Reshaping a nanobody against an antibiotic biosynthesis monooxygenase

A methionine on one of the target's helices, ringed by phenylalanines from the binder, was the landmark of this site. The target was an antibiotic biosynthesis monooxygenase from Epsilonproteobacteria, and the binder was a nanobody. Every structure here, like every gain, loss or tie, was computed rather than measured.

Target sequence: MVTVFTKFPVKPEFKEEYTAHLKEAVKKHNIEDQAGCTAMNLLAPQSNPMTGENNTFIIETVWENMKSFMAYTQSDAFKKSHENMPPMEWFAGRPSVEVYETID

Starting nanobody: QVQLVESGGGLVQAGGSLRLSCAASRYVRNVIFNAWFRRAPGKEREFVAAIFANNGATYYADSVKGRFTISRDHAKNTVSLQMNSLRPEDTAVYYCAIGLWLFSDGSFSFIEYWGQGTRVTVSA

Structure prediction before any mutation:
């Protein structure tokens, strides 16, 4: 299994707006229904003394394999979910993607 | 616009090796991954290998794991696929692809650039 973290650094003043955006995007696009997707979570950042300041939202998706994730990135569902991205001014930095394999 | 050009395809006997290269027409910023896909005659395009820009992690289709190696050459701005122990079922047109974030119209978009493909034929 492959876990994909898509990371969005969001300016603190737009955290509520971005949270609302993510909730609407999930309702509209139903990413969990994609072939080979086994889980999806929307993660809001938490700042605390142990971990320091954190302004990064994460969309976590879990896939049976990399083939399934790569097929999703080419799908119409993926393209539609990226047509109405929030304004660039909401973001504190560039989005990034991190990928992990499950250790069995 | 970015153009990707694959090279290194050709005819090879089973058990042989080929090295494919993918060159971009200009530097590409904000790359998420480089990948190779292939399309065999009468079949749909399938994932072969990927390398992720953030940490250099590599991923392979089960059918090629242990035989194929994807790599990135920063000096030449190229991505390569070393194909060893080739089999007749590896016969396909091989495509390179780049997935990236494009920043335009005041927002982010995910874009994939694709090459035109290079033919690999593996004879028995």
């Amino acid at each position: 299994m492959v876990t994909v973290f898509t990371k969005f650094p969001v300016k603190p003043e737009f955290k509520e707006e971005y949270t609302a955006h993510l909730k609407e995007a999930v309702k509209k696009h139903n990413i969990e229904d994609q072939a080979g997707c086994t889980a999806m979570n929307l993660l809001a950042p938490q700042s605390n003394p142990m971990t320091g300041e954190n302004n990064t939202f994460i969309i976590e998706t879990v896939w049976e394999n990399m083939k399934s994730f790569m097929a999703y990135t080419q799908s119409d569902a993926f393209k539609k979910s990226h047509e109405n991205m929030p304004p660039m001014e909401w973001f504190a930095g560039r989005p990034s993607v991190e990928v992990y394999e499950t250790i069995d | 616009q970015v153009q990707l050009v694959e090279s290194g395809g050709g005819l090879v006997q089973a058990g042989g090796s080929l090295r494919l290269s993918c060159a971009a027409s200009r530097y590409v910023r904000n790359v998420i991954f480089n990948a190779w896909f292939r399309r065999a005659p009468g079949k749909e395009r399938e994932f072969v290998a990927a390398i992720f820009a953030n940490n250099g992690a590599t991923y392979y289709a089960d059918s090629v794991k242990g035989r194929f190696t994807i790599s990135r050459d920063h000096a030449k701005n190229t991505v390569s696929l070393q194909m060893n122990s080739l089999r007749p079922e590896d016969t396909a047109v091989y495509y390179c692809a780049i997935g990236l974030w494009l920043f335009s119209d005041g927002s982010f978009s995910f874009i994939e650039y694709w090459g035109q493909g290079t033919r690999v034929t593996v004879s028995a």

Numbering runs sequentially along each chain, with no antibody scheme, and all replacements were in the binder. At the start, binder Phe33, Phe37, Phe47 and Phe52 surrounded that methionine, target Met70. CDR2 lay along the target strand from Val97 to Glu101, while CDR3 reached the target loop carrying Met88, Phe91, Arg94 and Pro95.

For the first design, R29K with F33Y, the predicted affinity held about steady. In CDR1, Arg29 had sat near the like charge of target Arg94, whereas the lysine made no lasting contact. Binder Tyr33 leaned on target Met70 as the phenylalanine had. Both replacements kept much of the original chemistry, and the starting nanobody remained the running best.

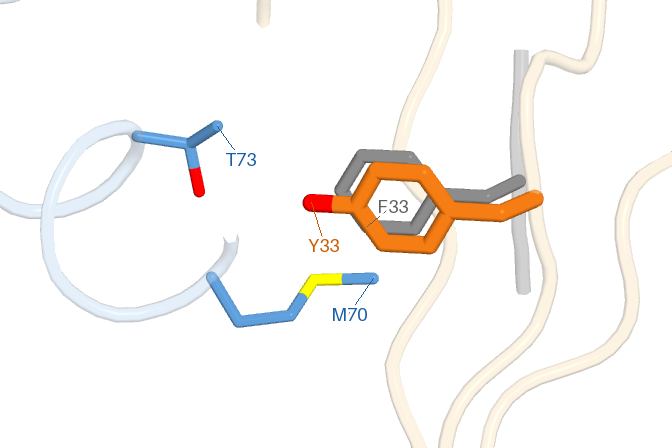
F33Y beside target Met70 and Thr73, with the old side chain gray, the new one orange and target residues blue. These views use one predicted model apiece and draw its polar contacts as dashes; the description keeps to bonds found in a majority of the models.

With F52V and Y59V, the modelled association deteriorated sharply, and both were dropped. In CDR2, Phe52 had covered target Met66, Met70 and Val99, while Tyr59 had lain against Met66, Val99 and Glu101 and hydrogen-bonded to the Val99 backbone. The variant could not be placed reliably on the target. Short valines probably could not cover the surface that the rings had shared.

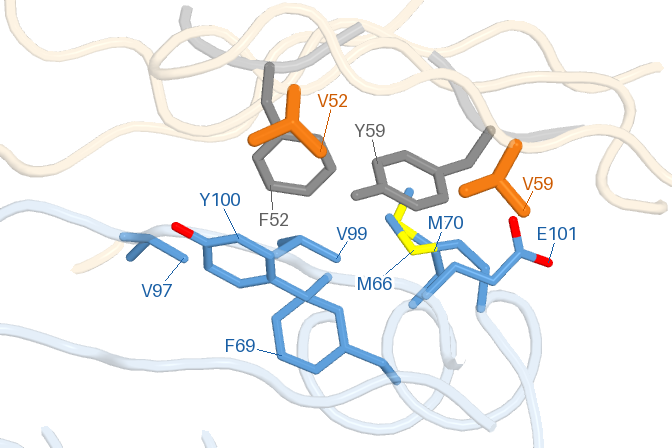
Y59V and F52V near target Met66, Met70, Val99 and Glu101.

The F52Y and N54D replacements were predicted to hurt binding and were not kept. Binder Tyr52 held on to target Met66 and Val99 but lost Met70. Binder Asn54 had hydrogen-bonded to the backbone of target Val97, whereas the aspartate only grazed Ser96 and Val97. A new salt bridge from binder Lys65 to target Glu101 apparently did not make up the difference.

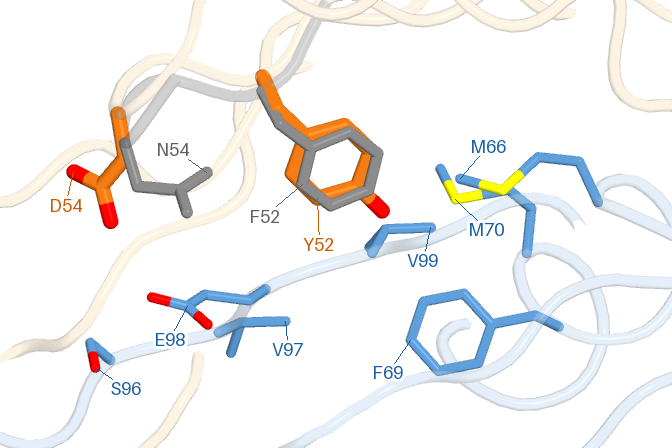
F52Y and N54D near target Met66, Met70, Ser96, Val97 and Val99.

Taken alone, I111K gave a variant that was expected to bind more tightly than the running best, and it took that place. Neither side chain at this CDR3 position made a steady contact with the target. Elsewhere, binder Phe52 picked up target Phe69 and binder Asn54 settled against target Glu98. The effect may have been indirect, but the contacts did not explain it.

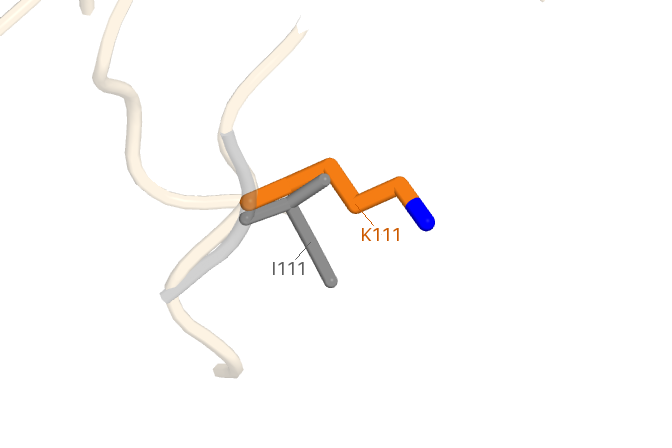
I111K, with no target residue close enough to be drawn.

For the S107R and E112L design, the computed affinity improved, and both CDR3 replacements were carried forward. Ser107 had only brushed target Pro86 and Met88, but the longer arginine lay against Pro87 and hydrogen-bonded to the Met85 backbone. Binder Leu112 gave up the glutamate's hydrogen bond to target Thr73 and scarcely reached Gln74. Better reach into the loop could have helped, as could removing an acid.

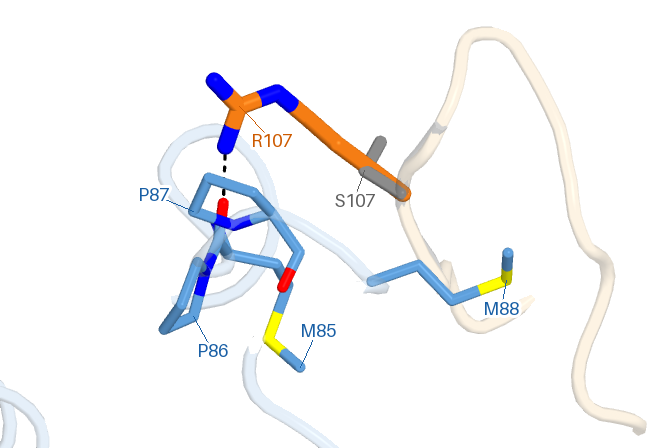
S107R beside target Met85, Pro86, Pro87 and Met88.

With F33Y and W101M, the predicted association became far weaker, so the running best stood. In CDR3, Trp101 had spanned target Phe8, His82 and Pro95 and hydrogen-bonded to the Pro95 backbone. Methionine kept only the packing against Pro95. Binder Tyr33 retained target Met70 and added a hydrogen bond to Thr73. Since F33Y had been tolerated in the first design, losing the broad indole was the likelier cause.

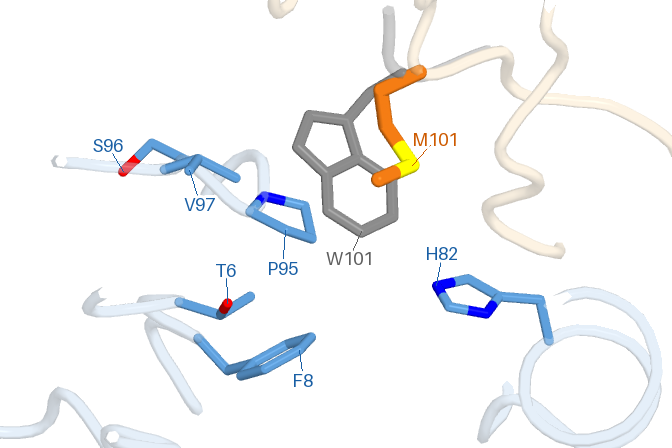
W101M among target Thr6, Phe8, His82 and Pro95.

The I32P and F108V pair hurt modelled binding and was set aside. Pro32 in CDR1 touched target Val97, as the isoleucine had. In CDR3, Phe108 had covered target Met88, Phe91, Arg94 and Pro95; valine kept Met88 and Phe91 and found Met85, but lost the others. Binder Trp101 also traded target His82 for Thr6. The smaller side chain may have underfilled the loop, although proline could also have strained CDR1.

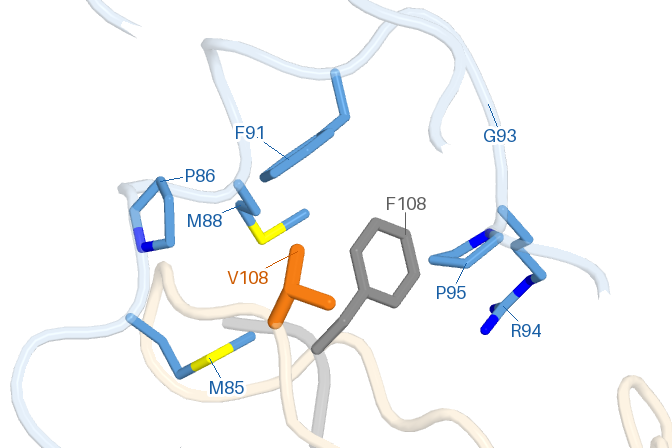
F108V among target Met85, Met88, Phe91, Arg94 and Pro95.

The N30E and F108W design was expected to bind about as tightly as the running best, which stayed in place. Binder Glu30 exchanged the asparagine's hydrogen bond to target Arg94 for a salt bridge. Binder Trp108 kept the phenylalanine's partners and added packing and a backbone hydrogen bond at target Gly93. New polar contacts must pay for displacing water, which may be why these brought no clear benefit.

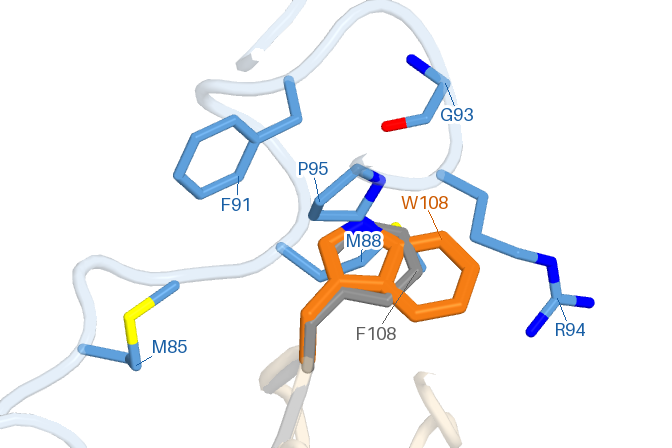
F108W among target Met88, Phe91, Gly93, Arg94 and Pro95.

For the G99L and F110P design, the predicted affinity rose, making it the running best. Gly99 in CDR3 had made no steady contact, whereas leucine reached target Thr73 and Phe78. Binder Pro110 kept the phenylalanine's contact with target Phe78 and added His82, which binder Trp101 released as it gained target Thr6. Leucine plausibly filled a gap beside the helices and proline may have stiffened CDR3, but their contributions were not separated.

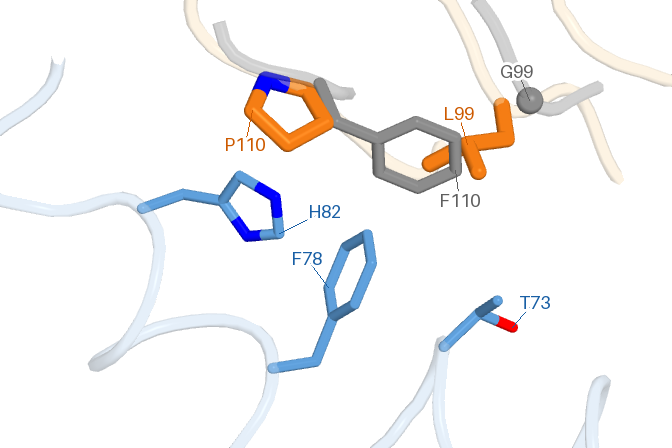
F110P and G99L beside target Thr73, Phe78 and His82.

With N30S and N55P, the computed association seemed to hold, and neither was adopted. Binder Ser30 hydrogen-bonded to target Arg94 just as the asparagine had, and Pro55 in CDR2 remained, like its predecessor, at the very edge of target Val99. With each new residue doing much the same job as the old, a tie made chemical sense.

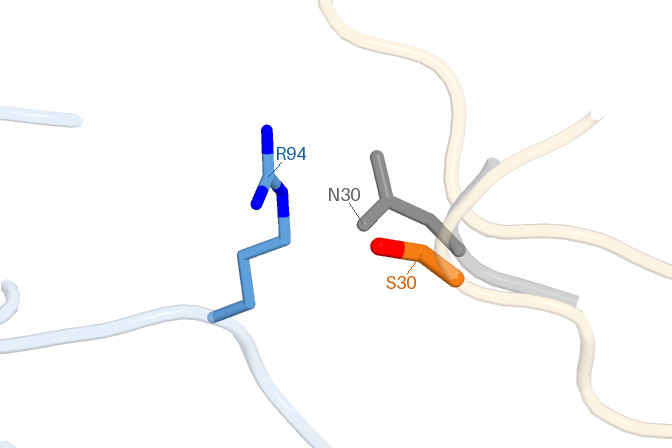
N30S beside target Arg94.

The W101S and F108I replacements weakened predicted binding and were discarded. Binder Trp101 had rested against target Thr6, Phe8 and Pro95, and serine offered only a backbone hydrogen bond with Arg94. Binder Ile108 preserved the contacts with target Met88, Phe91 and Pro95. That again pointed to the missing tryptophan, though the loss of the ring at 108 may have contributed.

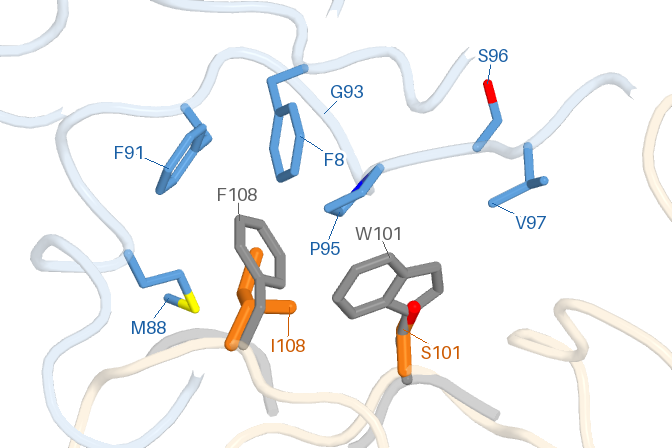
F108I and W101S near target Phe8, Met88, Phe91 and Pro95.

Taken together, I32Y and R107F were expected to give much looser binding than the running best, and neither survived. Binder Tyr32 kept target Val97, reached Phe69 and hydrogen-bonded to Thr6, while binder Trp101 lost Thr6 and regained His82. Binder Phe107 lay along target Met85, Pro86 and Pro87 without the arginine's backbone hydrogen bond. The bulky tyrosine may have crowded the tryptophan, but the contacts did not readily account for so large a loss.

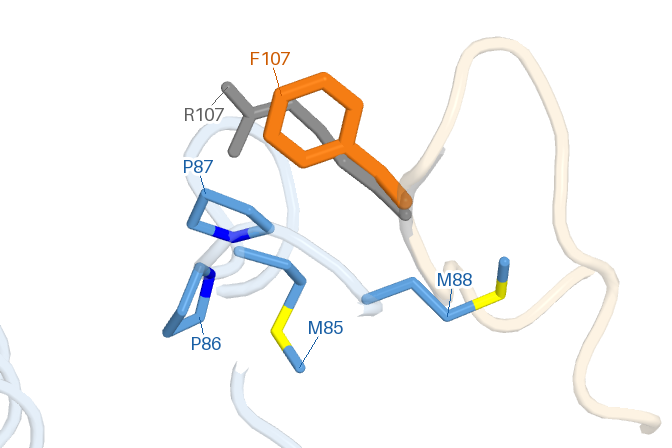
R107F beside target Met85, Pro86, Pro87 and Met88.

For the F103L variant, the modelled affinity stayed about level, and the phenylalanine was retained. This CDR3 ring had touched target Met88 and Arg94. Leucine kept Met88, while binder Phe108 took up a contact with Arg94. Because the replacement came alone, it suggested fairly directly that an aliphatic side chain could serve here.

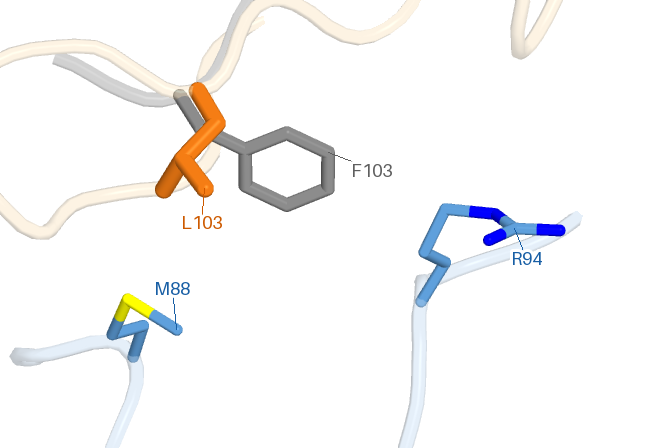
F103L beside target Met88 and Arg94.

With Y59F and R107G, the predicted association changed little, and the running best stood. Binder Phe59 lost the tyrosine's hydrogen bond to the target Val99 backbone and its contact with Glu101, but kept Met66 and Val99 and added Val2. Binder Gly107 gave up the arginine's hold on target Met85 and Pro87, and neighbouring Gly106 lost its backbone hydrogen bond with target Met88. Either these bonds were worth little, or the replacements offset each other.

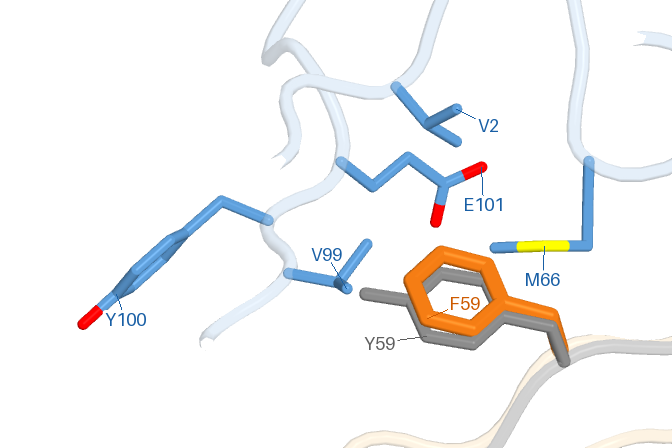
Y59F near target Val2, Met66, Val99 and Glu101.

The N54V and Y59F replacements helped computed binding, and this design became the running best. Binder Asn54 had by then been hydrogen-bonding to target Glu98; valine kept only the packing there, and binder Asn55 also came against Glu98. Binder Phe59 covered target Val2, Met66, Val99 and Glu101. This strand seemed to suit nonpolar contact even at the expense of hydrogen bonds, though neither replacement was ever tested alone.

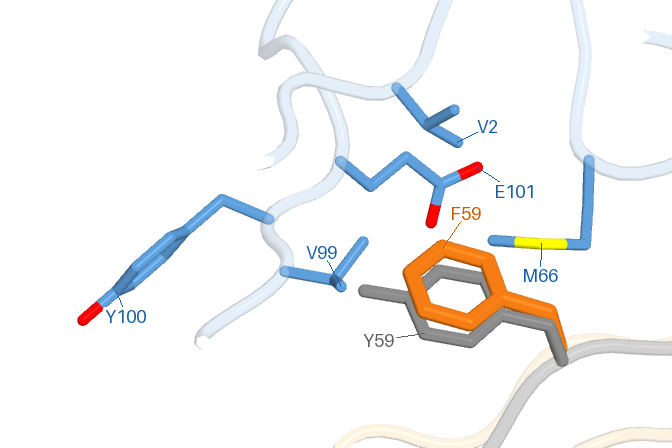
Y59F with target Val2, Met66, Val99, Tyr100 and Glu101.

The F33S and S109G design was predicted to bind less tightly than the running best and was not kept. Binder Phe33 had pressed against target Met70 and Thr73, whereas serine hardly reached Met70, and binder Phe52 lost target Val97. Gly109 in CDR3 gave up only a glancing touch on target His82. Uncovering the methionine seemed the likelier cost, although glycine may also have loosened CDR3.

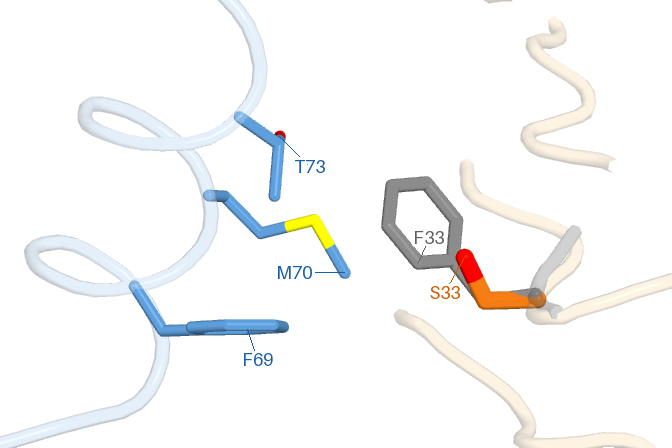
F33S beside target Phe69, Met70 and Thr73.

For the F103L and F108Y design, the computed affinity held about steady, and neither replacement was taken up. Binder Leu103 met target Met88 as the phenylalanine had, and binder Tyr108 preserved the contacts with target Met88, Phe91, Arg94 and Pro95. The added hydroxyl found no hydrogen-bond partner on the target, so the ring presumably did the same work as before.

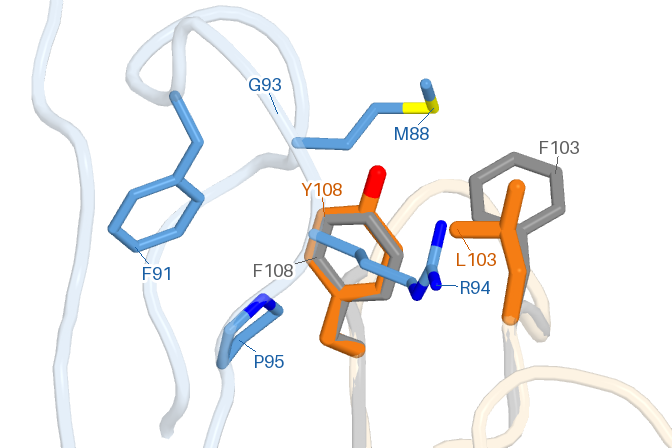
F108Y and F103L near target Met88, Phe91, Arg94 and Pro95.

The best design overall carried N54V, Y59F, G99L, S107R, F110P, I111K and E112L. It was predicted to bind far better than the starting nanobody, and its interface was modelled with confidence.

Final nanobody: QVQLVESGGGLVQAGGSLRLSCAASRYVRNVIFNAWFRRAPGKEREFVAAIFAVNGATFYADSVKGRFTISRDHAKNTVSLQMNSLRPEDTAVYYCAILLWLFSDGRFSPKLYWGQGTRVTVSA

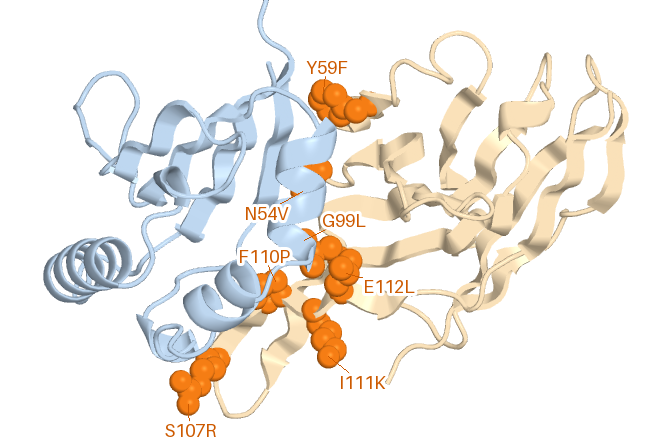
The whole final complex, with the target pale blue, the binder pale orange and the side chains that differ from the start as orange spheres.

What the predictions favored against this target was broad, mostly nonpolar coverage. On the helix bearing target Met66 and Met70, that meant phenylalanines at binder positions 33 and 52, backed by framework Phe37 and Phe47, which were never varied. Along the target strand from Glu98 to Glu101, they favored binder Val54 together with Phe59. In CDR3 they favored Trp101 against target Thr6, Phe8 and Pro95, and an aromatic ring at 108 against the target loop from Met88 to Pro95, where phenylalanine, tyrosine and tryptophan all appeared acceptable. Binder Leu99 and Pro110 were favored as a pair against target Thr73, Phe78 and His82.

The predictions also preferred binder Lys111, for no evident reason, and Arg107 paired with Leu112, although a design with glycine at 107 held level. Binder positions 29, 30, 55 and 103 tolerated the replacements tried. The things to avoid, judging from paired replacements, were shrinking the binder's aromatics at 33, 52, 59, 101 or 108, making CDR2 more polar with Tyr52 and Asp54, and possibly putting proline or tyrosine in place of Ile32. An extra hydrogen bond or salt bridge was no guarantee of better predicted binding, and the favored designs all kept those central rings in place.